User: The target is a nuclear transport factor 2 family protein from the Bacteroidota/Chlorobiota group, and the binder is an antibody Fv.

Target sequence: MANPQWVLDLLKSVDDNDSDKFVSFLTDDCEFKFGNADAVKGNANVKAAVEGFFGSIKGLKHSNIETIISGDVVVTPGLVTYTRHNGTTLSVNFCNLFRMKGDKIQNYNIYIDISQLYA

Starting binder: VH: QVQLKESGPGILQPSQTLSLTCSFSGFTFNFEFFISSWIRQPSGKGLEWLAHIGGEDIKEYNPSLKSRLKISKDTSNNQVFLKITSVDTADTATYYCVQGMGSYWGQGTSVTVSS VL: DIVLTQSPGSLAVSLGQRATISCRASESVDDDFEILVHWYQQKPGQPPKLLIYRNSILKSGIPDRFSGSGSRTDFTLTINPVEADDVATYYCQQDEFGLYTFGAGTKLEIK

Computed backbone of the complex, before any changes:
């Protein structure tokens, strides 16, 4: 079965660095956790956080996306390729774990190792 | 609500060091990959990027000014700093701090280098 | 380094008409790089405000009469129709190689 369209649209919004579109998938009081960083709470705070990250790189592209759904839990493993401002790249595996509230993401958990991104 | 506020000396003399502070509210630096930038604008003129500091304390400087610039941050107090050494009248401008992809700008702080 | 050349330096447009502002980037020596341009509006006494991100992404709260287009080295901000509230200076900006550069600006006036 193909990936749900909303998952593809969500990841495309990240690939486009479209922070307004990205946060439209989240609840107002969402919690966003990137790797081992402290969680960011609230839609407006998440927007500011992702805009900070987008500014630190030239771009990113998601590929090899799979989607596994169990009740209100959605899991999306895949590959992400970052392009640094100097034009070099880093490709790493990632896994998102979403806990849904209705049709929006209440908890956005990203399991990823970007320790080499800024090396 | 995200808010940025610059502070600086207002007026200083040639050869002094200009020190600027940007204070953030409405979010915290515990998301360590935030990018923060300093941009200046002389009265009636265009915008000039000075420096930015991003994740893992990675810094970039305007190449024409690099020898005079130092950017740093204090994540525990939600602050970003810029120093400009050996100022002269060409450094008279409004100085802005900017967060993210240019989505958040402070109101600016006016700096005059008087002879 | 990427140099951005904006044209015209200023323009006067009648209400309800179309305004077109050009931003031309010097070519990068690395032909695999895509130059992405952002557009800002600045009214007197105010900080710049981001209108368009990455050539064509309209920021939330910006009227859809603003649009951005272009690729490679030639980029355009279009305002159609022009309204009185659009009197401002417009800047293009790029961030290739981690270095931010701005065009010199284009002043828009109503005639």
């Amino acid at each position: 079965m193909a990936n749900p369209q909303w998952v593809l649209d969500l990841l495309k919004s990240v690939d486009d660095n479209d922070s307004d579109k990205f946060v439209s998938f989240l609840t107002d009081d969402c919690e966003f956790k990137f790797g081992n960083a402290d969680a960011v709470k609230g839609n407006a705070n998440v927007k500011a956080a992702v805009e900070g990250f987008f500014g630190s790189i030239k771009g990113l592209k998601h590929s090899n996306i799979e989607t596994i759904i169990s009740g209100d839990v959605v899991v999306t493993p895949g590959l992400v390729t970052y392009t640094r401002h100097n034009g070099t790249t880093l490709s790493v595996n990632f896994c998102n774990l979403f806990r849904m509230k209705g049709d929006k993401i209440q908890n956005y958990n990203i399991y990823i190792d970007i320790s080499q991104l800024y090396a | 609500q995200v808010q940025l506020k610059e502070s600086g000396p207002g007026i200083l003399q040639p050869s002094q060091t200009l020190s600027l502070t940007c204070s953030f509210s409405g979010f915290t630096f515990n998301f360590e990959f935030f990018i923060s930038s300093w941009i200046r604008q002389p009265s009636g003129k265009g915008l000039e990027w000075l420096a930015h500091i991003g994740g893992e304390d990675i810094k970039e400087y305007n190449p024409s000014l690099k020898s005079r610039l130092k950017i740093s941050k204090d994540t525990s107090n939600n602050q970003v700093f810029l120093k400009i050494t050996s100022v002269d009248t060409a450094d008279t401008a409004t100085y802005y701090c900017v967060q993210g992809m240019g989505s958040y700008w402070g109101q600016g702080t006016s700096v005059t280098v008087s002879s | 380094d990427i140099v951005l050349t904006q044209s015209p330096g200023s323009l006067a447009v009648s209400l309800g008409q179309r305004a077109t502002i050009s931003c031309r980037a010097s070519e990068s020596v690395d032909d695999d790089f895509e130059i992405l341009v952002h557009w800002y509006q600045q009214k007197p006494g105010q900080p710049p405000k981001l209108l368009i991100y990455r050539n064509s992404i309209l920021k939330s709260g910006i009227p859809d009469r603003f649009s951005g287009s272009g690729s490679r080295t030639d980029f355009t901000l279009t305002i159609n129709p022009v309204e009185a509230d659009d009197v401002a200076t417009y800047y293009c900006q790029q961030d290739e190689f981690g270095l931010y550069t701005f065009g010199a600006g284009t002043k828009l006036e109503i005639k």

Where do they meet?

Reply: The site centers on a target helix carrying Ala48, Glu51, Phe53 and Phe54. Around it lie an acidic stretch from Asp15 to Asp20, strand residues Phe34 and Lys58, and loop residues His85 and Tyr118. HC and LC mark the binder's heavy and light chains, each numbered sequentially; residues without either label are the target's. All structures and binding effects here are computed predictions, not measurements.

User: Is the LC F97S variant a poorer binder than the starting design?

Reply: No, it is predicted to be equivalent. LC Phe97 in CDR-L3 only grazes His85, and so does serine, which suggests the ring contributes little. The start remains the parent sequence, the best design so far, on which each round builds.

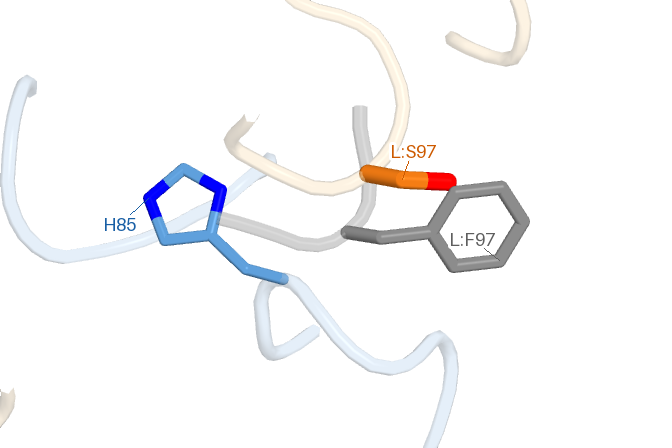
LC F97S near His85, with the old side chain gray, the new one orange and target residues blue. In every panel, a dashed line is a polar contact in that particular model; the text follows the consensus of the predictions, so the two can differ.

User: Rate HC S103G: helps, hurts, or neutral?

Reply: It hurts predicted binding badly and is dropped. HC Ser103 in CDR-H3 hydrogen-bonds to Glu51, whereas the glycine variant yields no reliable pose. Glycine has no hydroxyl to offer the carboxylate and may also loosen the loop.

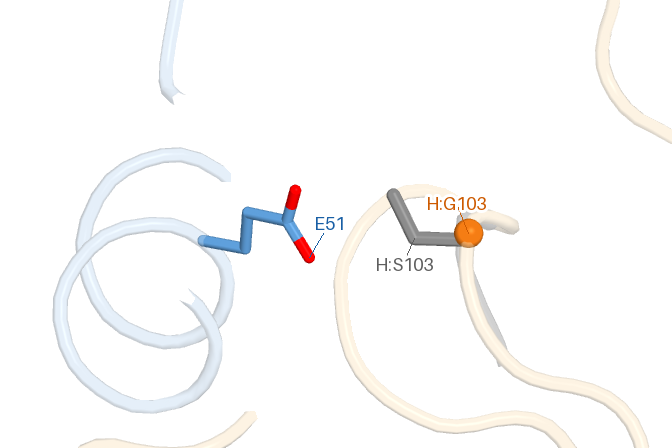
HC S103G beside Glu51.

User: How does HC F31W compare with the parent sequence in affinity?

Reply: It outperforms it in the prediction and is carried forward. HC Phe31 in CDR-H1 rests on Ala49, but the larger tryptophan makes no stable target contact. Elsewhere, HC Tyr104 gains packing on Glu51, and LC Arg54 loses a hydrogen bond to the Asp16 backbone. The benefit may be indirect, as the contacts do not clearly explain it.

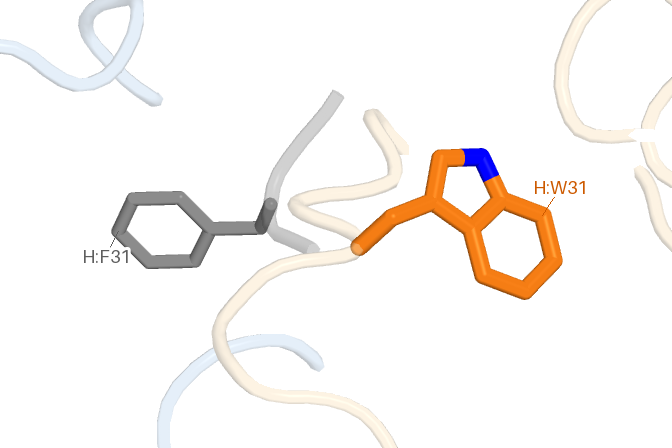
HC F31W, with the old binder laid onto the new pose and no target residue close enough to draw.

User: In which direction do HC F27T, E32F and E56L together push binding?

Reply: Downward, by the prediction, so none is kept. In CDR-H1, HC Thr27 trades the ring's packing on Ala48 for a hydrogen bond to Asn45, and HC Phe32 settles against Phe34, Ala37 and Ile114, where glutamate had hardly any contact. HC Leu56 in CDR-H2 turns a glancing contact with Tyr118 into packing. Added hydrophobic contact evidently guarantees nothing, though no single mutation can be blamed.

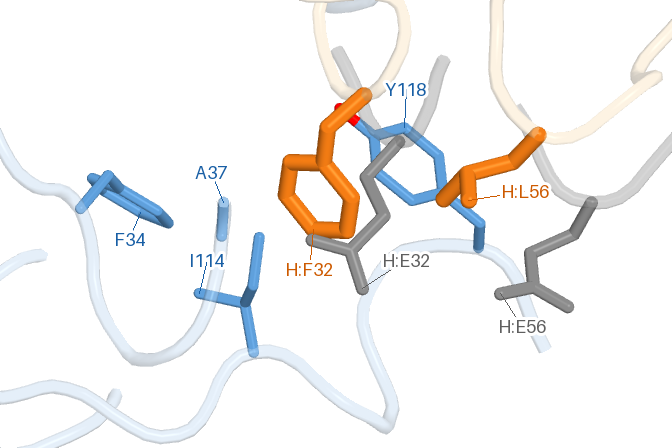
HC E32F and E56L with Phe34, Ala37, Ile114 and Tyr118.

User: Is the HC M101K variant a poorer binder than the parent sequence?

Reply: Yes, it is modeled as poorer and is set aside. HC Met101 in CDR-H3 lies against Glu51 and Phe54. Lysine lies against Phe54 and Gly55 and forms no salt bridge with Glu51, while HC Tyr104 loses its hold on that glutamate. A charge probably fits this partly nonpolar spot less well than methionine does.

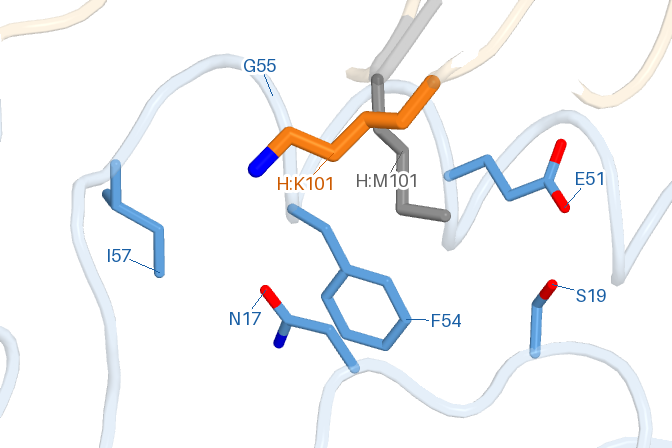
HC M101K among Asn17, Ser19, Glu51, Phe54, Gly55 and Ile57.

User: Does LC F33I help, hurt, or make no difference?

Reply: The predicted effect is neutral, and the parent sequence stands. LC Phe33 in CDR-L1 packs against Lys58, Asn86 and Gly87, and isoleucine keeps none of this. LC Asp31 gains a salt bridge to Lys58, which may compensate.

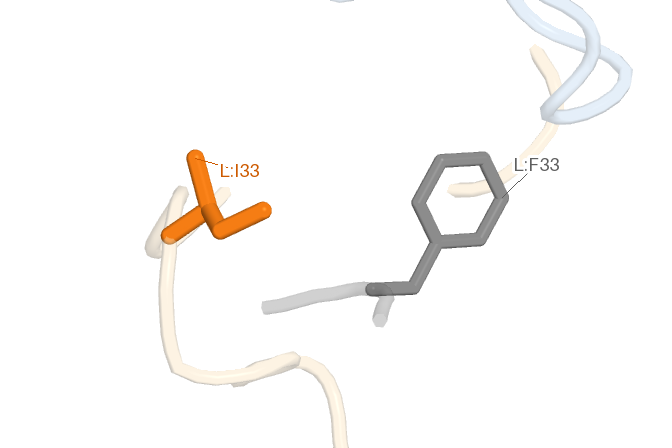
LC F33I, with the old binder laid onto the new pose and no target residue near enough to show.

User: How does a variant with HC F33I, I35Q and M101Q compare?

Reply: Its computed affinity falls short, so it is discarded. HC Phe33 in CDR-H1 contacts both Phe34 and Phe53, while isoleucine reaches only Phe53. Nearby HC Gln35 sits on Gly55 as isoleucine did, and HC Gln101 shifts from Glu51 toward Gly55, as lysine did. Reduced aromatic packing and a polar replacement for methionine are both plausible costs, but this round cannot separate them.

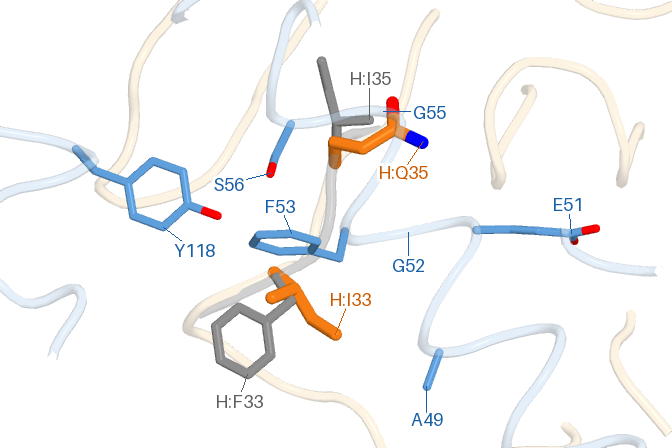
HC F33I and I35Q with Ala49, Glu51, Gly52, Phe53, Gly55, Ser56 and Tyr118.

User: Which way do HC F27L, F34M and Y104H move binding?

Reply: Sharply downward in the prediction, and they are not retained. HC Leu27 loses the contact with Ala48, while HC Met34 in CDR-H1 packs on Gly52, which phenylalanine only skimmed. HC Tyr104 in CDR-H3 packs on Ala48 and Glu51 and hydrogen-bonds to the latter; the shorter histidine scarcely reaches Glu51. HC Phe33 also leaves Phe34 and Phe53. Replacing three rings at once seems to weaken the grip along the helix.

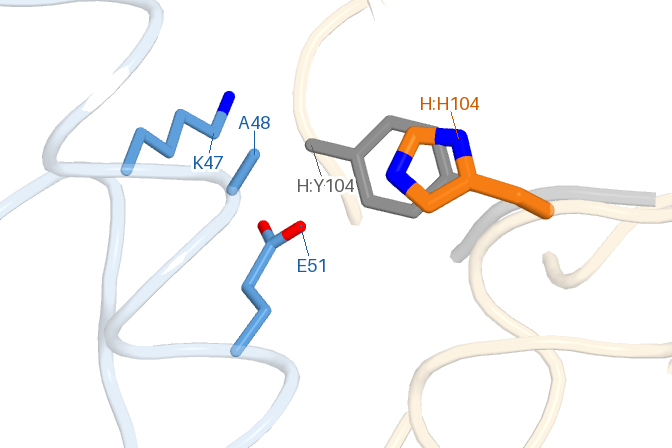
HC Y104H near Lys47, Ala48 and Glu51.

User: Is the LC L36E variant a poorer binder?

Reply: No, it is expected to bind about equally, so the parent sequence is unchanged. LC Leu36 in CDR-L1 packs against Lys58. Glutamate could in principle pair with that lysine, but it makes no lasting target contact. The leucine's packing appears dispensable.

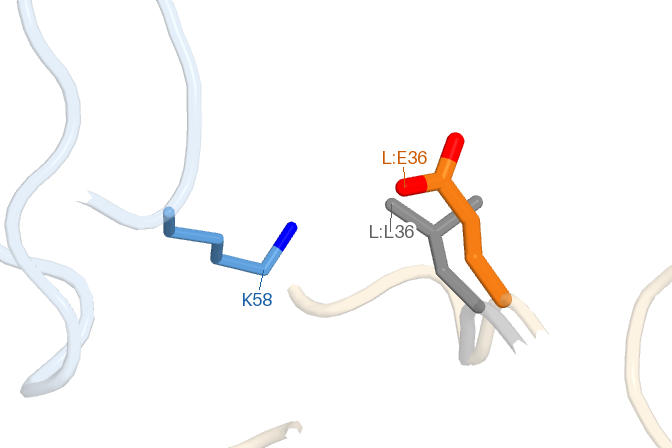
LC L36E near Lys58.

User: Rate HC I35L combined with LC Y53H.

Reply: The pair helps predicted binding, and both mutations join the parent sequence. HC Leu35 covers Gly55 as isoleucine did, and LC His53 in the framework meets Asn17 as tyrosine did. LC Arg54 regains its bond to the Asp16 backbone, yet HC Phe27 leaves Ala48 and HC Tyr104 leaves Glu51. A subtly better fit is possible, but the contacts neither explain the gain nor assign it to one mutation.

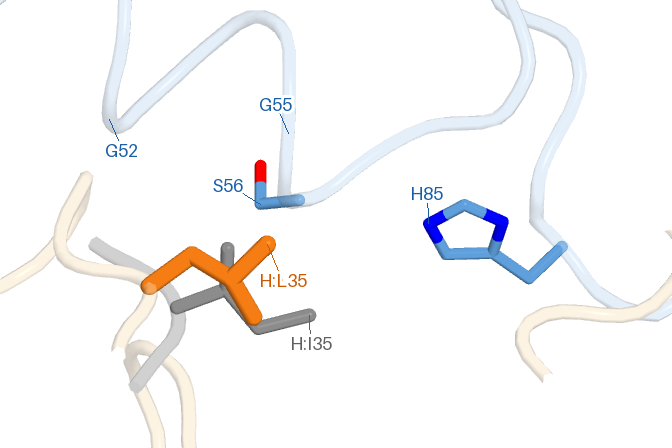
HC I35L with Gly52, Gly55, Ser56 and His85.

User: How does HC F34M with LC L36H measure up against the parent sequence?

Reply: It falls short in predicted affinity, and neither is kept. HC Met34 just brushes Gly52, where phenylalanine brushed Gly52 and Ser56. LC His36 packs on Lys58, which leucine no longer contacts in this parent sequence. These contacts do not account for the decline. HC F34M has now appeared in two weaker variants, though never alone.

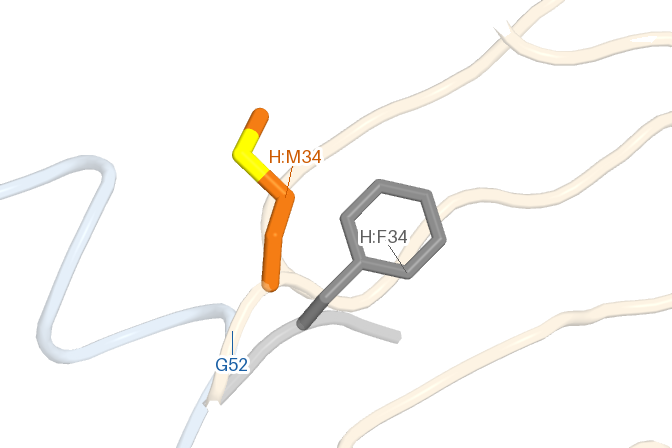
HC F34M beside Gly52.

User: In which direction do HC F29Y and LC L36N push binding?

Reply: Steeply downward, as modeled, so both are dropped. HC Phe29 in CDR-H1 packs on Ala49, while tyrosine loses that contact and only grazes Val40. LC Asn36 makes marginal contact with Lys58, where leucine had none. The added hydroxyl may suit the small nonpolar alanine poorly, but the asparagine could also contribute.

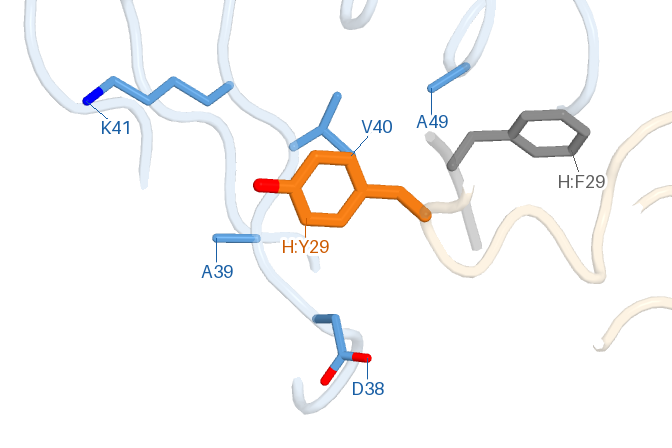
HC F29Y with Asp38, Ala39, Val40, Lys41 and Ala49.

User: Is the variant with HC N30V and F33V a poorer binder?

Reply: Yes, the prediction is poorer, and the parent sequence stays. In CDR-H1, HC Val30 largely gives up asparagine's contact with Ala37. HC Phe33 packs on Phe34, Phe53 and Ile114 and makes a backbone hydrogen bond with Phe53; valine loses all of these and meets Tyr118 instead. As with isoleucine earlier, a smaller branched side chain seems unable to span this hydrophobic patch, although neither is tested alone.

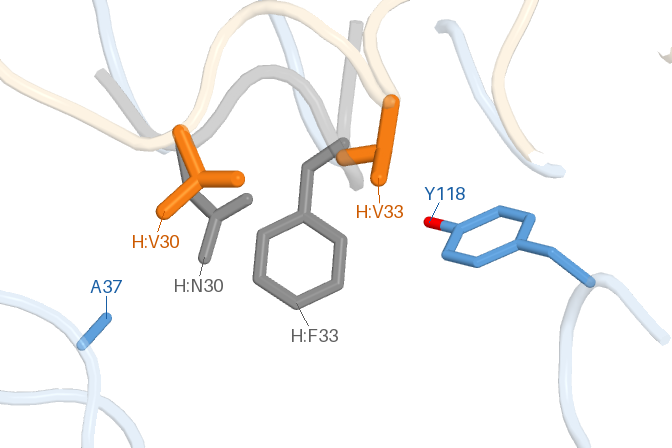
HC F33V and N30V with Ala37 and Tyr118, the old binder laid onto the new pose.

User: Do HC E56N, LC D95S and LC G98F together help, hurt, or leave binding unchanged?

Reply: They are predicted to help, and all three are kept. HC Asn56 preserves the packing on Tyr118 without glutamate's charge. In CDR-L3, LC Ser95 gives up a faint contact with His85, while LC Phe98 packs against that histidine, which glycine hardly reached. HC Phe27, HC Phe33 and HC Tyr104 also gain packing on Ala48, Tyr118 and Glu51, respectively. The new ring and the removal of two negative charges may each help, but the credit belongs to the set.

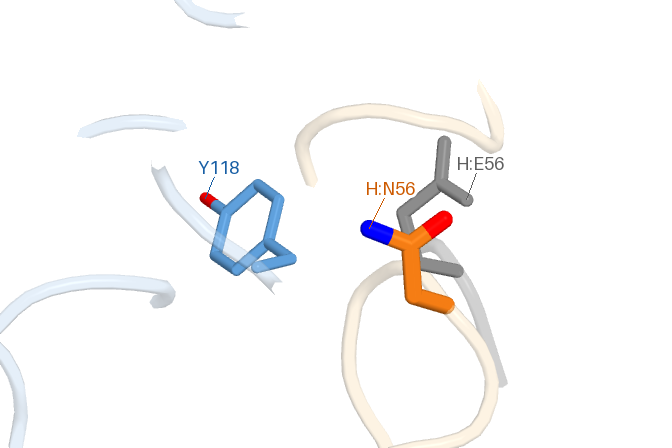
HC E56N beside Tyr118.

User: Which design is best overall?

Reply: This last one, carrying HC F31W, I35L and E56N with LC Y53H, D95S and G98F. It is predicted to bind far better than the start, with a confidently modeled interface.

Final binder: VH: QVQLKESGPGILQPSQTLSLTCSFSGFTFNWEFFLSSWIRQPSGKGLEWLAHIGGNDIKEYNPSLKSRLKISKDTSNNQVFLKITSVDTADTATYYCVQGMGSYWGQGTSVTVSS VL: DIVLTQSPGSLAVSLGQRATISCRASESVDDDFEILVHWYQQKPGQPPKLLIHRNSILKSGIPDRFSGSGSRTDFTLTINPVEADDVATYYCQQSEFFLYTFGAGTKLEIK

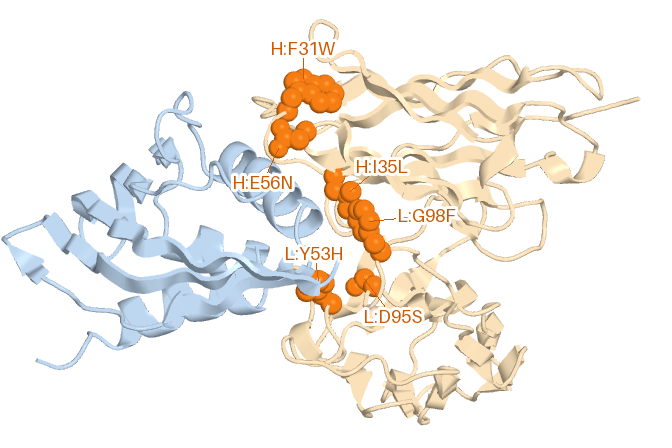
The whole final complex, with the target pale blue, the binder pale orange and side chains that differ from the start as orange spheres.

User: What does this target want from a binder?

Reply: The predictions favor a hydrogen-bonding serine at HC 103 facing Glu51 and an uncharged, nonpolar methionine at HC 101 against Phe54, the two positions best supported by single mutations. Tryptophan is favored at HC 31, despite making no stable target contact.

Combined mutations point, less firmly, to aromatic rings at HC 33 for the Phe34, Phe53 and Ile114 patch, at HC 27 and HC 104 over Ala48, and at LC 98 against His85. They also support leucine at HC 35 over Gly55, histidine at LC 53 by Asn17, and neutral polar residues at HC 56 and LC 95.

Complementary charges complete the modeled interface, though none is mutated here: LC Lys59 pairs with Asp20 and Glu51, and LC Asp31 and LC Glu96 pair with Lys58. LC 33 and LC 97 tolerate the smaller residues tried.

The predictions argue against glycine at HC 103 and lysine at HC 101, and more tentatively against shrinking HC Phe33 or replacing HC Phe29, HC Phe34 or HC Tyr104.